# Shaping an antibody interface against a Pantoea YCII-related protein

The starting design is an antibody Fv that sits against a mostly helical surface of a YCII-related domain-containing protein from Pantoea.

Target sequence: MLFAVRFYDRADRADIRKIYMDAHLQWLESVRSGVLIAGSLREHATAHPDGALWIVEAESKEAVETLLKQDPFWQVGLRHNVDIRLWSKAFDSPVTL

Starting design: VH: EVQLVQSGAEVKKPGESLKISCKGSGYTFSKYILGWVRQMPGKGLEWMGDIDPEISVTYYSEKFKVQVTISADKSISTAYLQWSSLKASDTAMYYCARTRGADSKDYGYWGQGTLVTVSS VL: DIVMTQTPLSLSVTPGQPASISCRSSQSLLGSDGSSRLHWYLQKPGQSPQLLIYEASNRFEGVPDRFSGSGSGTDFTLKISRVEAEDVGVYYCMQTITLQQTFGQGTKVEIK

Predicted starting complex, target first:
């Protein structure tokens, strides 16, 4: 199953995002088999990120929850909230970004 | 001037509890991560864990995560390191340290240390 | 856990001569911004540690320019161009690239 995972970060915490970015990226690399797409979100081109969007392949929502709690950004409290929804491709062709 | 002032030396027996403190001044306490570092007699430095005082989120060294509790009270600009049951092997110097900047993890400012002696 | 290995563990230096300390990590400390998350501390006898060099090569405020850091990735060096009596103590490297931070075992510097 594919899940869309939408994170909402704590406001005004660019400091902890900067501090823990490298730990986050190392962890993300280690889970790329399950976290198929990962990226930050921001309101406009010059804004600081205020969240993230992942596409995750997992057996259940509970498996997604277990996985995301391993993220350094979760462990240090950057993520304020998360929304997890089942996601389906509109087309059968591979997605390339 | 940034200052970290730690509580005084402690002499304890095995099995006793202990809470030592680190009071920050000269800066906005809740804006900076504060860490704890152990130094056993004649040994090197060991990172124990840290705390973000704004949101009370802690992260522990795997070695120490079941042995100690790190906490903070930002209303009085004070962080704590706490044991529920001391062992002789807890005999050491304990330092608190503040990050150099709000967006860094290296320690720019250090307390004077608290010597904890645990013996029967 | 990232292992930090310092060499030598002990160094005896004639005053006014240079000193060099090596720190090697078991994994890359290179951050996404191109700087390395490697820091150097000095603990003088009877004192708290003090920051010397942050992010491999930047001197902290008040640190004399005889101290310099270099290296990237896994291999780092702290140099003292002319060792003075006040430079005696134990030098530690520390990594902050992961949540589990680790120190090297220390290098004791003495005057002979």
């Amino acid at each position: 199953m594919l899940f869309a995972v939408r994170f909402y970060d704590r406001a005004d915490r660019a400091d902890i995002r900067k501090i823990y970015m490298d730990a986050h990226l190392q962890w993300l690399e280690s889970v790329r088999s399950g976290v198929l797409i990962a990226g930050s979100l921001r309101e406009h081109a010059t804004a600081h990120p205020d969240g993230a969007l992942w596409i995750v392949e997992a057996e259940s929502k509970e498996a997604v929850e277990t996985l995301l709690k391993q993220d350094p950004f979760w462990q240090v409290g950057l993520r304020h909230n998360v929304d997890i929804r089942l996601w389906s491709k509109a087309f059968d062709s591979p997605v390339t970004l | 001037e940034v200052q970290l002032v730690q509580s005084g030396a402690e002499v304890k027996k095995p099995g006793e509890s202990l809470k030592i403190s680190c009071k920050g001044s000269g800066y906005t306490f809740s804006k900076y991560i504060l860490g704890w570092v152990r130094q056993m007699p004649g040994k090197g430095l060991e990172w124990m864990g840290d705390i973000d005082p704004e949101i009370s989120v802690t992260y522990y060294s795997e070695k120490f995560k079941v042995q100690v509790t790190i906490s903070a009270d930002k209303s009085i600009s004070t962080a704590y390191l706490q044991w529920s049951s001391l062992k002789a092997s807890d005999t050491a110097m304990y330092y608190c340290a503040r990050t150099r900047g709000a967006d860094s993890k290296d320690y720019g400012y250090w307390g004077q240390g608290t010597l904890v002696t645990v013996s029967s | 856990d990232i292992v930090m290995t310092q060499t030598p563990l002990s160094l005896s230096v004639t005053p006014g001569q240079p000193a060099s300390i090596s720190c090697r990590s078991s994994q890359s400390l290179l951050g996404s911004d191109g700087s390395s998350r490697l820091h150097w501390y000095l603990q003088k006898p009877g004192q708290s540690p003090q920051l010397l060099i942050y992010e491999a090569s930047n001197r902290f405020e008040g640190v004399p320019d005889r101290f310099s850091g270099s290296g990237s990735g896994t291999d780092f060096t702290l140099k003292i161009s002319r060792v003075e009596a006040e430079d005696v103590g134990v030098y530690y490297c520390m990594q902050t690239i992961t949540l589990q931070q680790t120190f090297g075992q220390g290098t004791k510097v003495e005057i002979k």

Antibody residues are marked HC (heavy chain) or LC (light chain), and unmarked residues belong to the target. Numbering runs sequentially along each chain. All structures and outcomes here are computed by a model rather than measured in an assay.

In the heavy chain, HC Ile33 rests on Tyr20 and HC Asp52 forms a salt bridge with Arg13. HC Ile55 lies against Arg10 and Gly77, HC Val57 against Val76, and HC Tyr59 against Gln75. From CDR-H3, HC Asp103 pairs with Lys18, while HC Lys105 leans on Ile19 and Tyr20.

The light chain gathers around Asp22, which takes hydrogen bonds from LC Ser32, a salt bridge from LC Arg37 and packing from LC Ile97. LC Leu99 nestles among Tyr20, Pro72, Gln75 and Val76.

## The loops around the Asp15 to Gln26 helix

The first design combines HC Ile33Phe with LC Gly31Leu and scores far below the start. Originally HC Ile33 packs against Tyr20 and LC Gly31 grazes Asp22. Both replacements are bulkier and may crowd the helix, but the model cannot place this variant reliably, so its contacts are unknown.

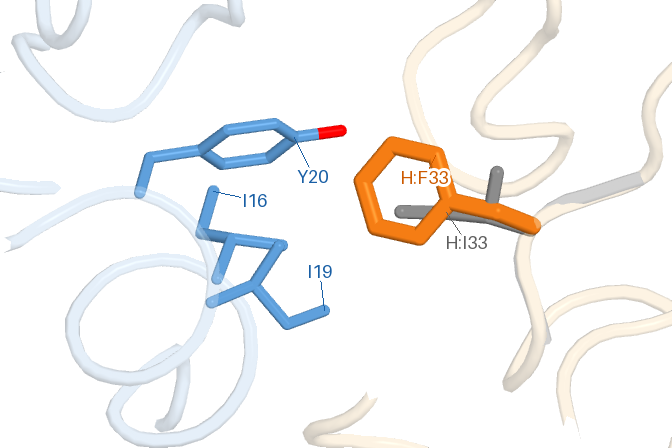
HC Ile33Phe is overlaid on the earlier pose near Ile16, Ile19 and Tyr20, with the old side chain gray, the new one orange and target residues blue. Each close-up shows one of several predicted models, with close polar atoms joined by dashes; the text counts only contacts that most of the models share.

HC Thr99Pro, in CDR-H3, is predicted to improve binding. Neither residue keeps a steady contact with the target, and HC Lys105 loses its packing on Tyr20, so contacts do not explain the gain. Proline may restrict the loop to a useful shape. This becomes the working design.

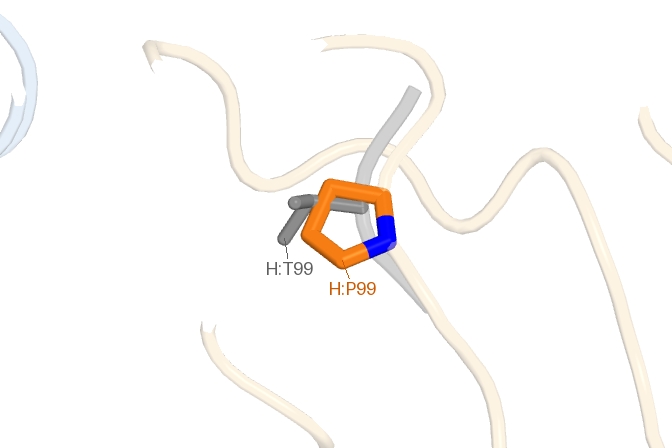
HC Thr99Pro is shown with no target residue near enough to draw.

Adding HC Ala102Pro, LC Ser32Tyr and LC Thr98Leu gives a better predicted binder. In CDR-L1, LC Tyr32 gives up serine's side-chain hydrogen bond to Asp22, keeps the backbone one and packs against Met21, a good partner for an aromatic ring. HC position 102 still only brushes Asp15 and Ile19, as LC position 98 does Ala23 and Gln26. The credit cannot be divided, and all three substitutions carry forward.

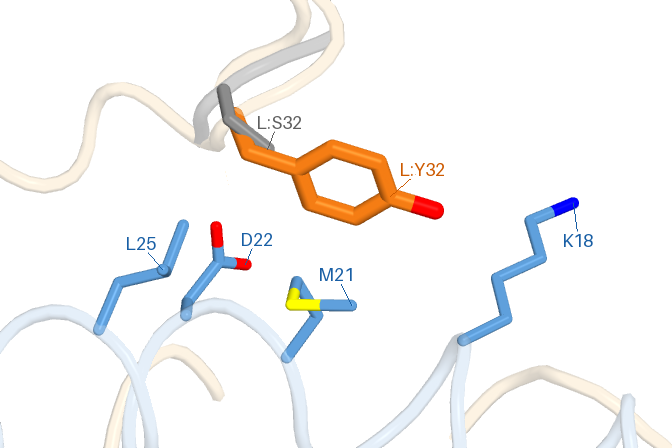
LC Ser32Tyr is shown beside Lys18, Met21, Asp22 and Leu25.

HC Thr58Ala with LC Ile97Leu scores above the working design. HC position 58, in CDR-H2, has no lasting target contact, and LC position 97, in CDR-L3, packs against Asp22 either way. Elsewhere, HC Ile33 moves from Tyr20 to Ile16 and HC Pro102 settles onto Asp15, although HC Asp103 now lies near that residue's like charge. A subtle reseating may underlie the gain. Both substitutions are kept, giving a working design in which LC Leu98 rests on Ala23 and Gln26.

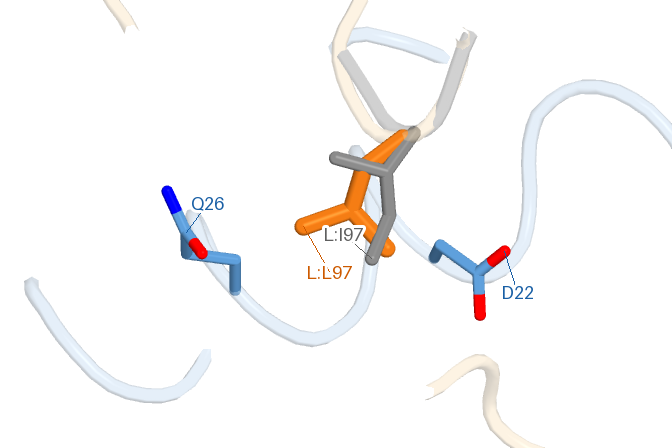
LC Ile97Leu is shown with Asp22 and Gln26.

## CDR-H3 beside Asp15 and Lys18

HC Ile55Thr with HC Asp103Met is predicted to impair binding severely. The smaller HC Thr55 keeps Arg10 but loses Gly77. Methionine still lies against Asp15 and Lys18 but has no charge for the salt bridge. Either loss could matter, and the pair is dropped.

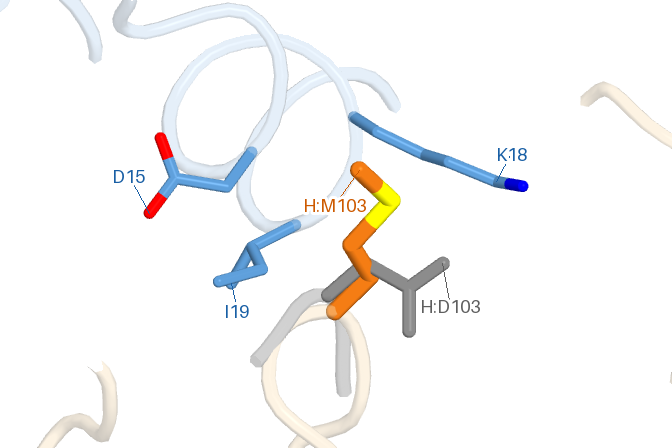
HC Asp103Met is shown with Asp15, Lys18 and Ile19.

A design carrying HC Ile33Pro and HC Asp103Ser is much less likely to bind, by the model. Proline leaves Ile16 and only skims Ile19, while serine loses the Lys18 salt bridge and hardly reaches the helix. HC Tyr59 also moves from Gln75 to Tyr20 and Val76, suggesting a wider disturbance. Neither substitution is kept.

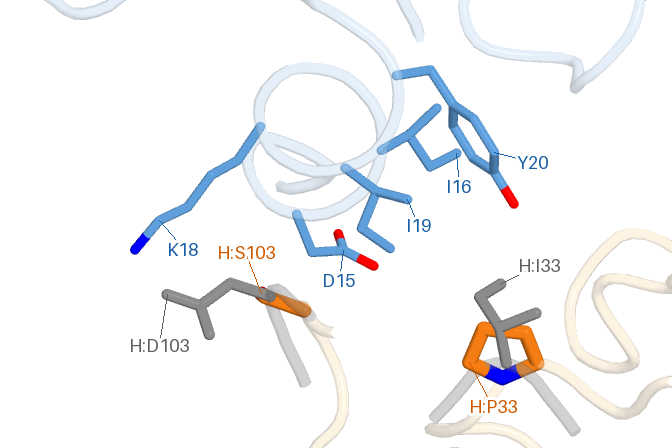
HC Asp103Ser and HC Ile33Pro are shown with Asp15, Ile16, Lys18, Ile19 and Tyr20.

Together, HC Asp103Glu, LC Arg37Ser and LC Leu97Ala make a far poorer predicted binder. Glutamate preserves the bridge to Lys18, but the shortened light-chain residues surrender both the salt bridge and the packing at Asp22. Leaving that carboxylate without its positive partner is a plausible cause, though not an isolated one. The working design stands.

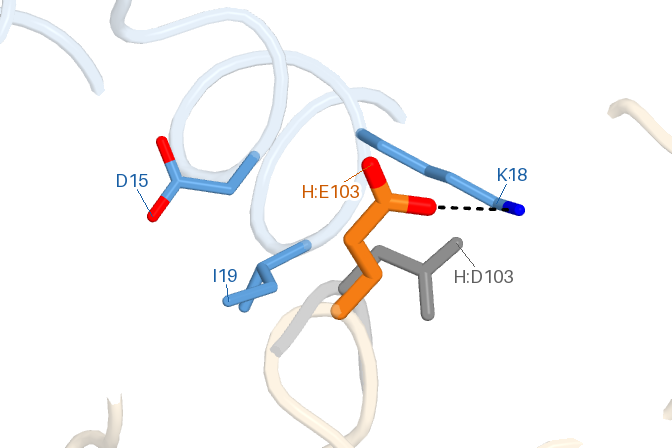
HC Asp103Glu is shown near Asp15, Lys18 and Ile19.

## The light chain around Asp22

HC Ser104Ala, LC Leu97Ile and LC Gln101Ala together score about level with the working design. Isoleucine maintains the packing on Asp22, HC position 104 still only grazes Ile19, and LC position 101 has no steady contact. LC Tyr32 gains Leu25 as LC Leu98 loosens from Ala23 and Gln26, perhaps an even trade. The set is not adopted.

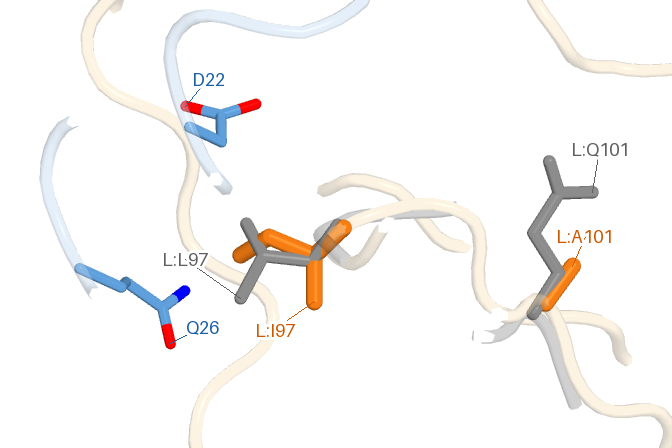
LC Leu97Ile and LC Gln101Ala are shown with Asp22 and Gln26.

LC Arg37Asn with LC Leu97Glu scores far below the working design. The salt bridge to Asp22 becomes a neutral hydrogen bond, and glutamate puts a negative charge beside that aspartate. Its hydrogen bonds to Gln26 and the Ala23 backbone apparently cannot offset the poorer electrostatics, and the pair is discarded.

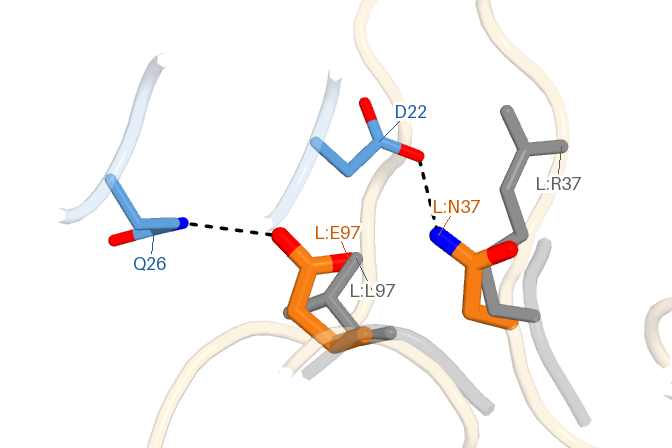
LC Leu97Glu and LC Arg37Asn are shown beside Asp22 and Gln26.

Combining HC Ser104Leu with LC Arg37His is predicted to impair binding. Leucine makes only glancing contact with Lys18 and Ile19. Histidine, usually uncharged, offers Asp22 a hydrogen bond in place of the salt bridge. This design is also set aside. Serine, asparagine and histidine at LC position 37 all point to a need for arginine's charge, though each comes with other substitutions.

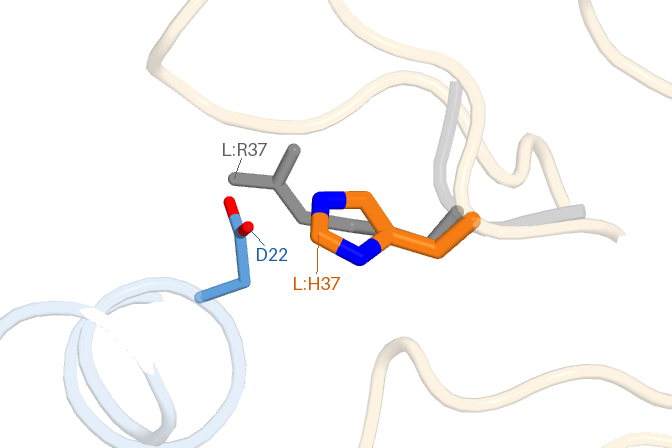
LC Arg37His is shown with Asp22.

## Along the helix from Asp15 to Leu25

HC Asp50Asn plus LC Tyr32Ile yields a poorer predicted binder. HC position 50 stays at the fringe of Tyr20. LC Ile32 holds Met21 and the backbone bond to Asp22 and adds Leu25, while packing on Ile16 and Ala23 is lost elsewhere. The missing ring or the missing charge could be responsible, and neither change is retained.

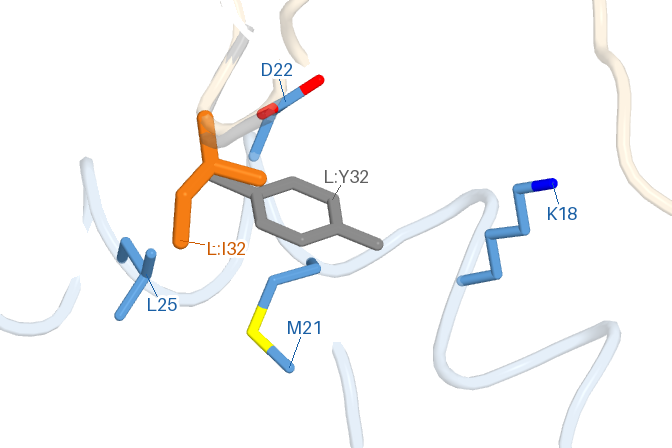
LC Tyr32Ile is shown with Lys18, Met21, Asp22 and Leu25.

On its own, HC Asp103Ser leaves predicted binding essentially unchanged. Serine still packs against Asp15 and Lys18, and losing the attraction to Lys18 may be balanced by relief from repulsion by Asp15. The aspartate stays, but its salt bridge looks dispensable. This implicates HC Ile33Pro in the earlier pairing with this serine.

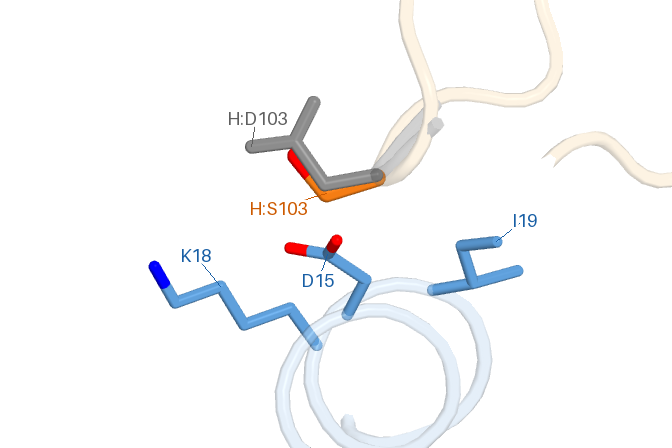
HC Asp103Ser is shown beside Asp15, Lys18 and Ile19.

With HC Glu54Gln and LC Tyr32Val, the model finds the antibody much less likely to bind. Valine makes the same contacts as isoleucine did, and LC Leu98 again slips off Ala23. HC position 54 only brushes Arg13, though neutralizing it could weaken a longer-range attraction. The contacts do not explain so large a drop, and the working design is unchanged.

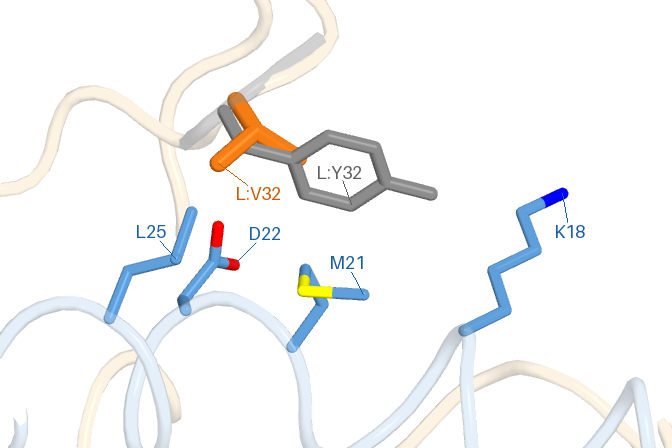
LC Tyr32Val is shown near Lys18, Met21, Asp22 and Leu25.

## The target's loops and the rim of the site

HC Ile55Tyr with HC Lys105Tyr is predicted to impair binding greatly. HC Tyr55 keeps Arg10 but exchanges Gly77 for Arg13, while HC Tyr105 stays on Ile19. The antibody shifts on the target, and HC Pro102 and LC Leu98 lose their hold on Asp15 and Ala23, respectively. The rings may be too bulky for the original fit, and neither is kept.

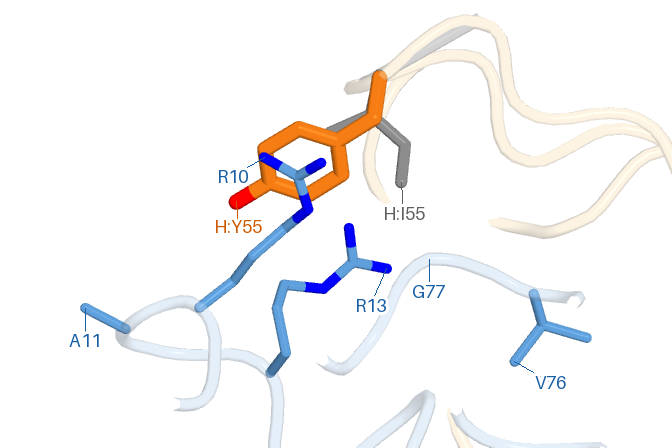
HC Ile55Tyr is shown among Arg10, Ala11, Arg13, Val76 and Gly77.

LC Gly31Arg with LC Leu98Tyr produces a much poorer predicted binder. The glycine sits at the edge of Asp22 and the leucine on Ala23 and Gln26, but the variant has no dependable placement to compare, and it is dropped. Both designs that replace LC Gly31 behave this way, hinting that its small size or backbone freedom matters, although neither tests it alone.

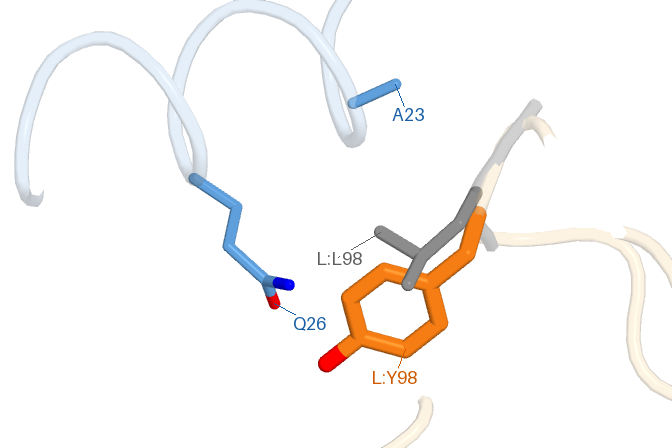
LC Leu98Tyr is overlaid on the earlier pose beside Ala23 and Gln26.

LC Asp33Thr, in CDR-L1, scores about the same as the working design. A faint contact with Lys18 disappears, suggesting that it contributes little. The substitution is not carried forward.

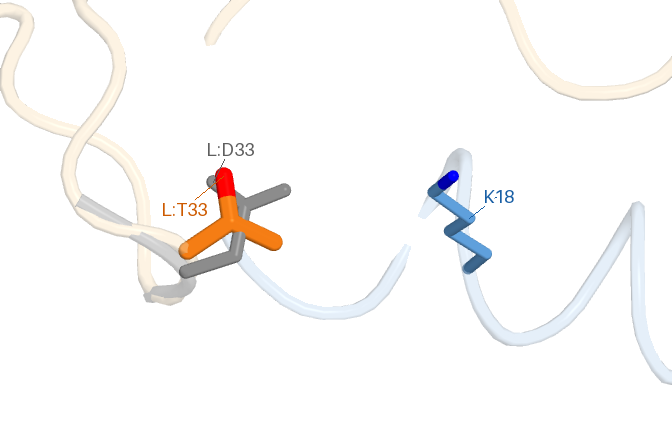
LC Asp33Thr is shown with Lys18.

## The whole interface

The best design overall is the one completed by HC Thr58Ala and LC Ile97Leu, which also carries HC Thr99Pro, HC Ala102Pro, LC Ser32Tyr and LC Thr98Leu. It scores far above the start, and its interface is modelled with confidence.

Final design: VH: EVQLVQSGAEVKKPGESLKISCKGSGYTFSKYILGWVRQMPGKGLEWMGDIDPEISVAYYSEKFKVQVTISADKSISTAYLQWSSLKASDTAMYYCARPRGPDSKDYGYWGQGTLVTVSS VL: DIVMTQTPLSLSVTPGQPASISCRSSQSLLGYDGSSRLHWYLQKPGQSPQLLIYEASNRFEGVPDRFSGSGSGTDFTLKISRVEAEDVGVYYCMQTLLLQQTFGQGTKVEIK

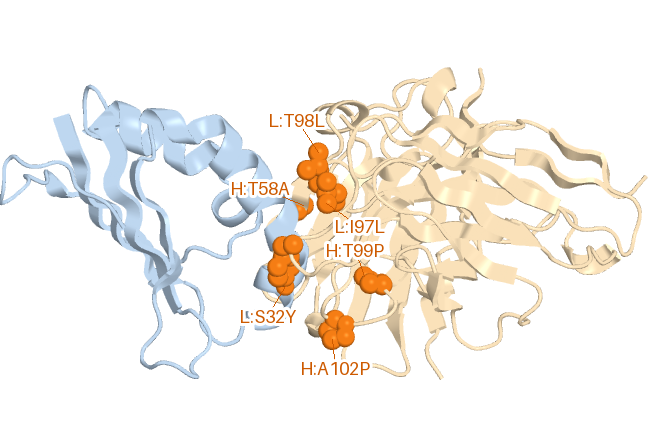
The final complex shows the target in pale blue and the antibody in pale orange, with side chains that differ from the start as orange spheres.

The predictions favor a binder that meets Asp22 with a positive charge at LC position 37 and leucine or isoleucine at LC position 97. Around these, they favor LC Tyr32 on Met21 and LC Leu98 on Ala23 and Gln26. In the heavy chain, they prefer medium-sized aliphatic residues, with HC Ile33 on Ile16 and HC Ile55 on Arg10 and Gly77, plus proline at HC position 99 and possibly 102. The HC Asp52 bridge to Arg13 and the packing of HC Val57, HC Tyr59 and LC Leu99 around Gln75 and Val76 also carry the modelled interface, but are never varied.

The predictions disfavor removing the positive charge beside Asp22 or adding a negative one, enlarging LC Gly31, and placing aromatic rings at HC positions 33 and 55 or proline at HC position 33. These warnings are inferred from combined substitutions. Single substitutions show more directly that HC position 103 and LC position 33 can each accept a small, neutral polar residue.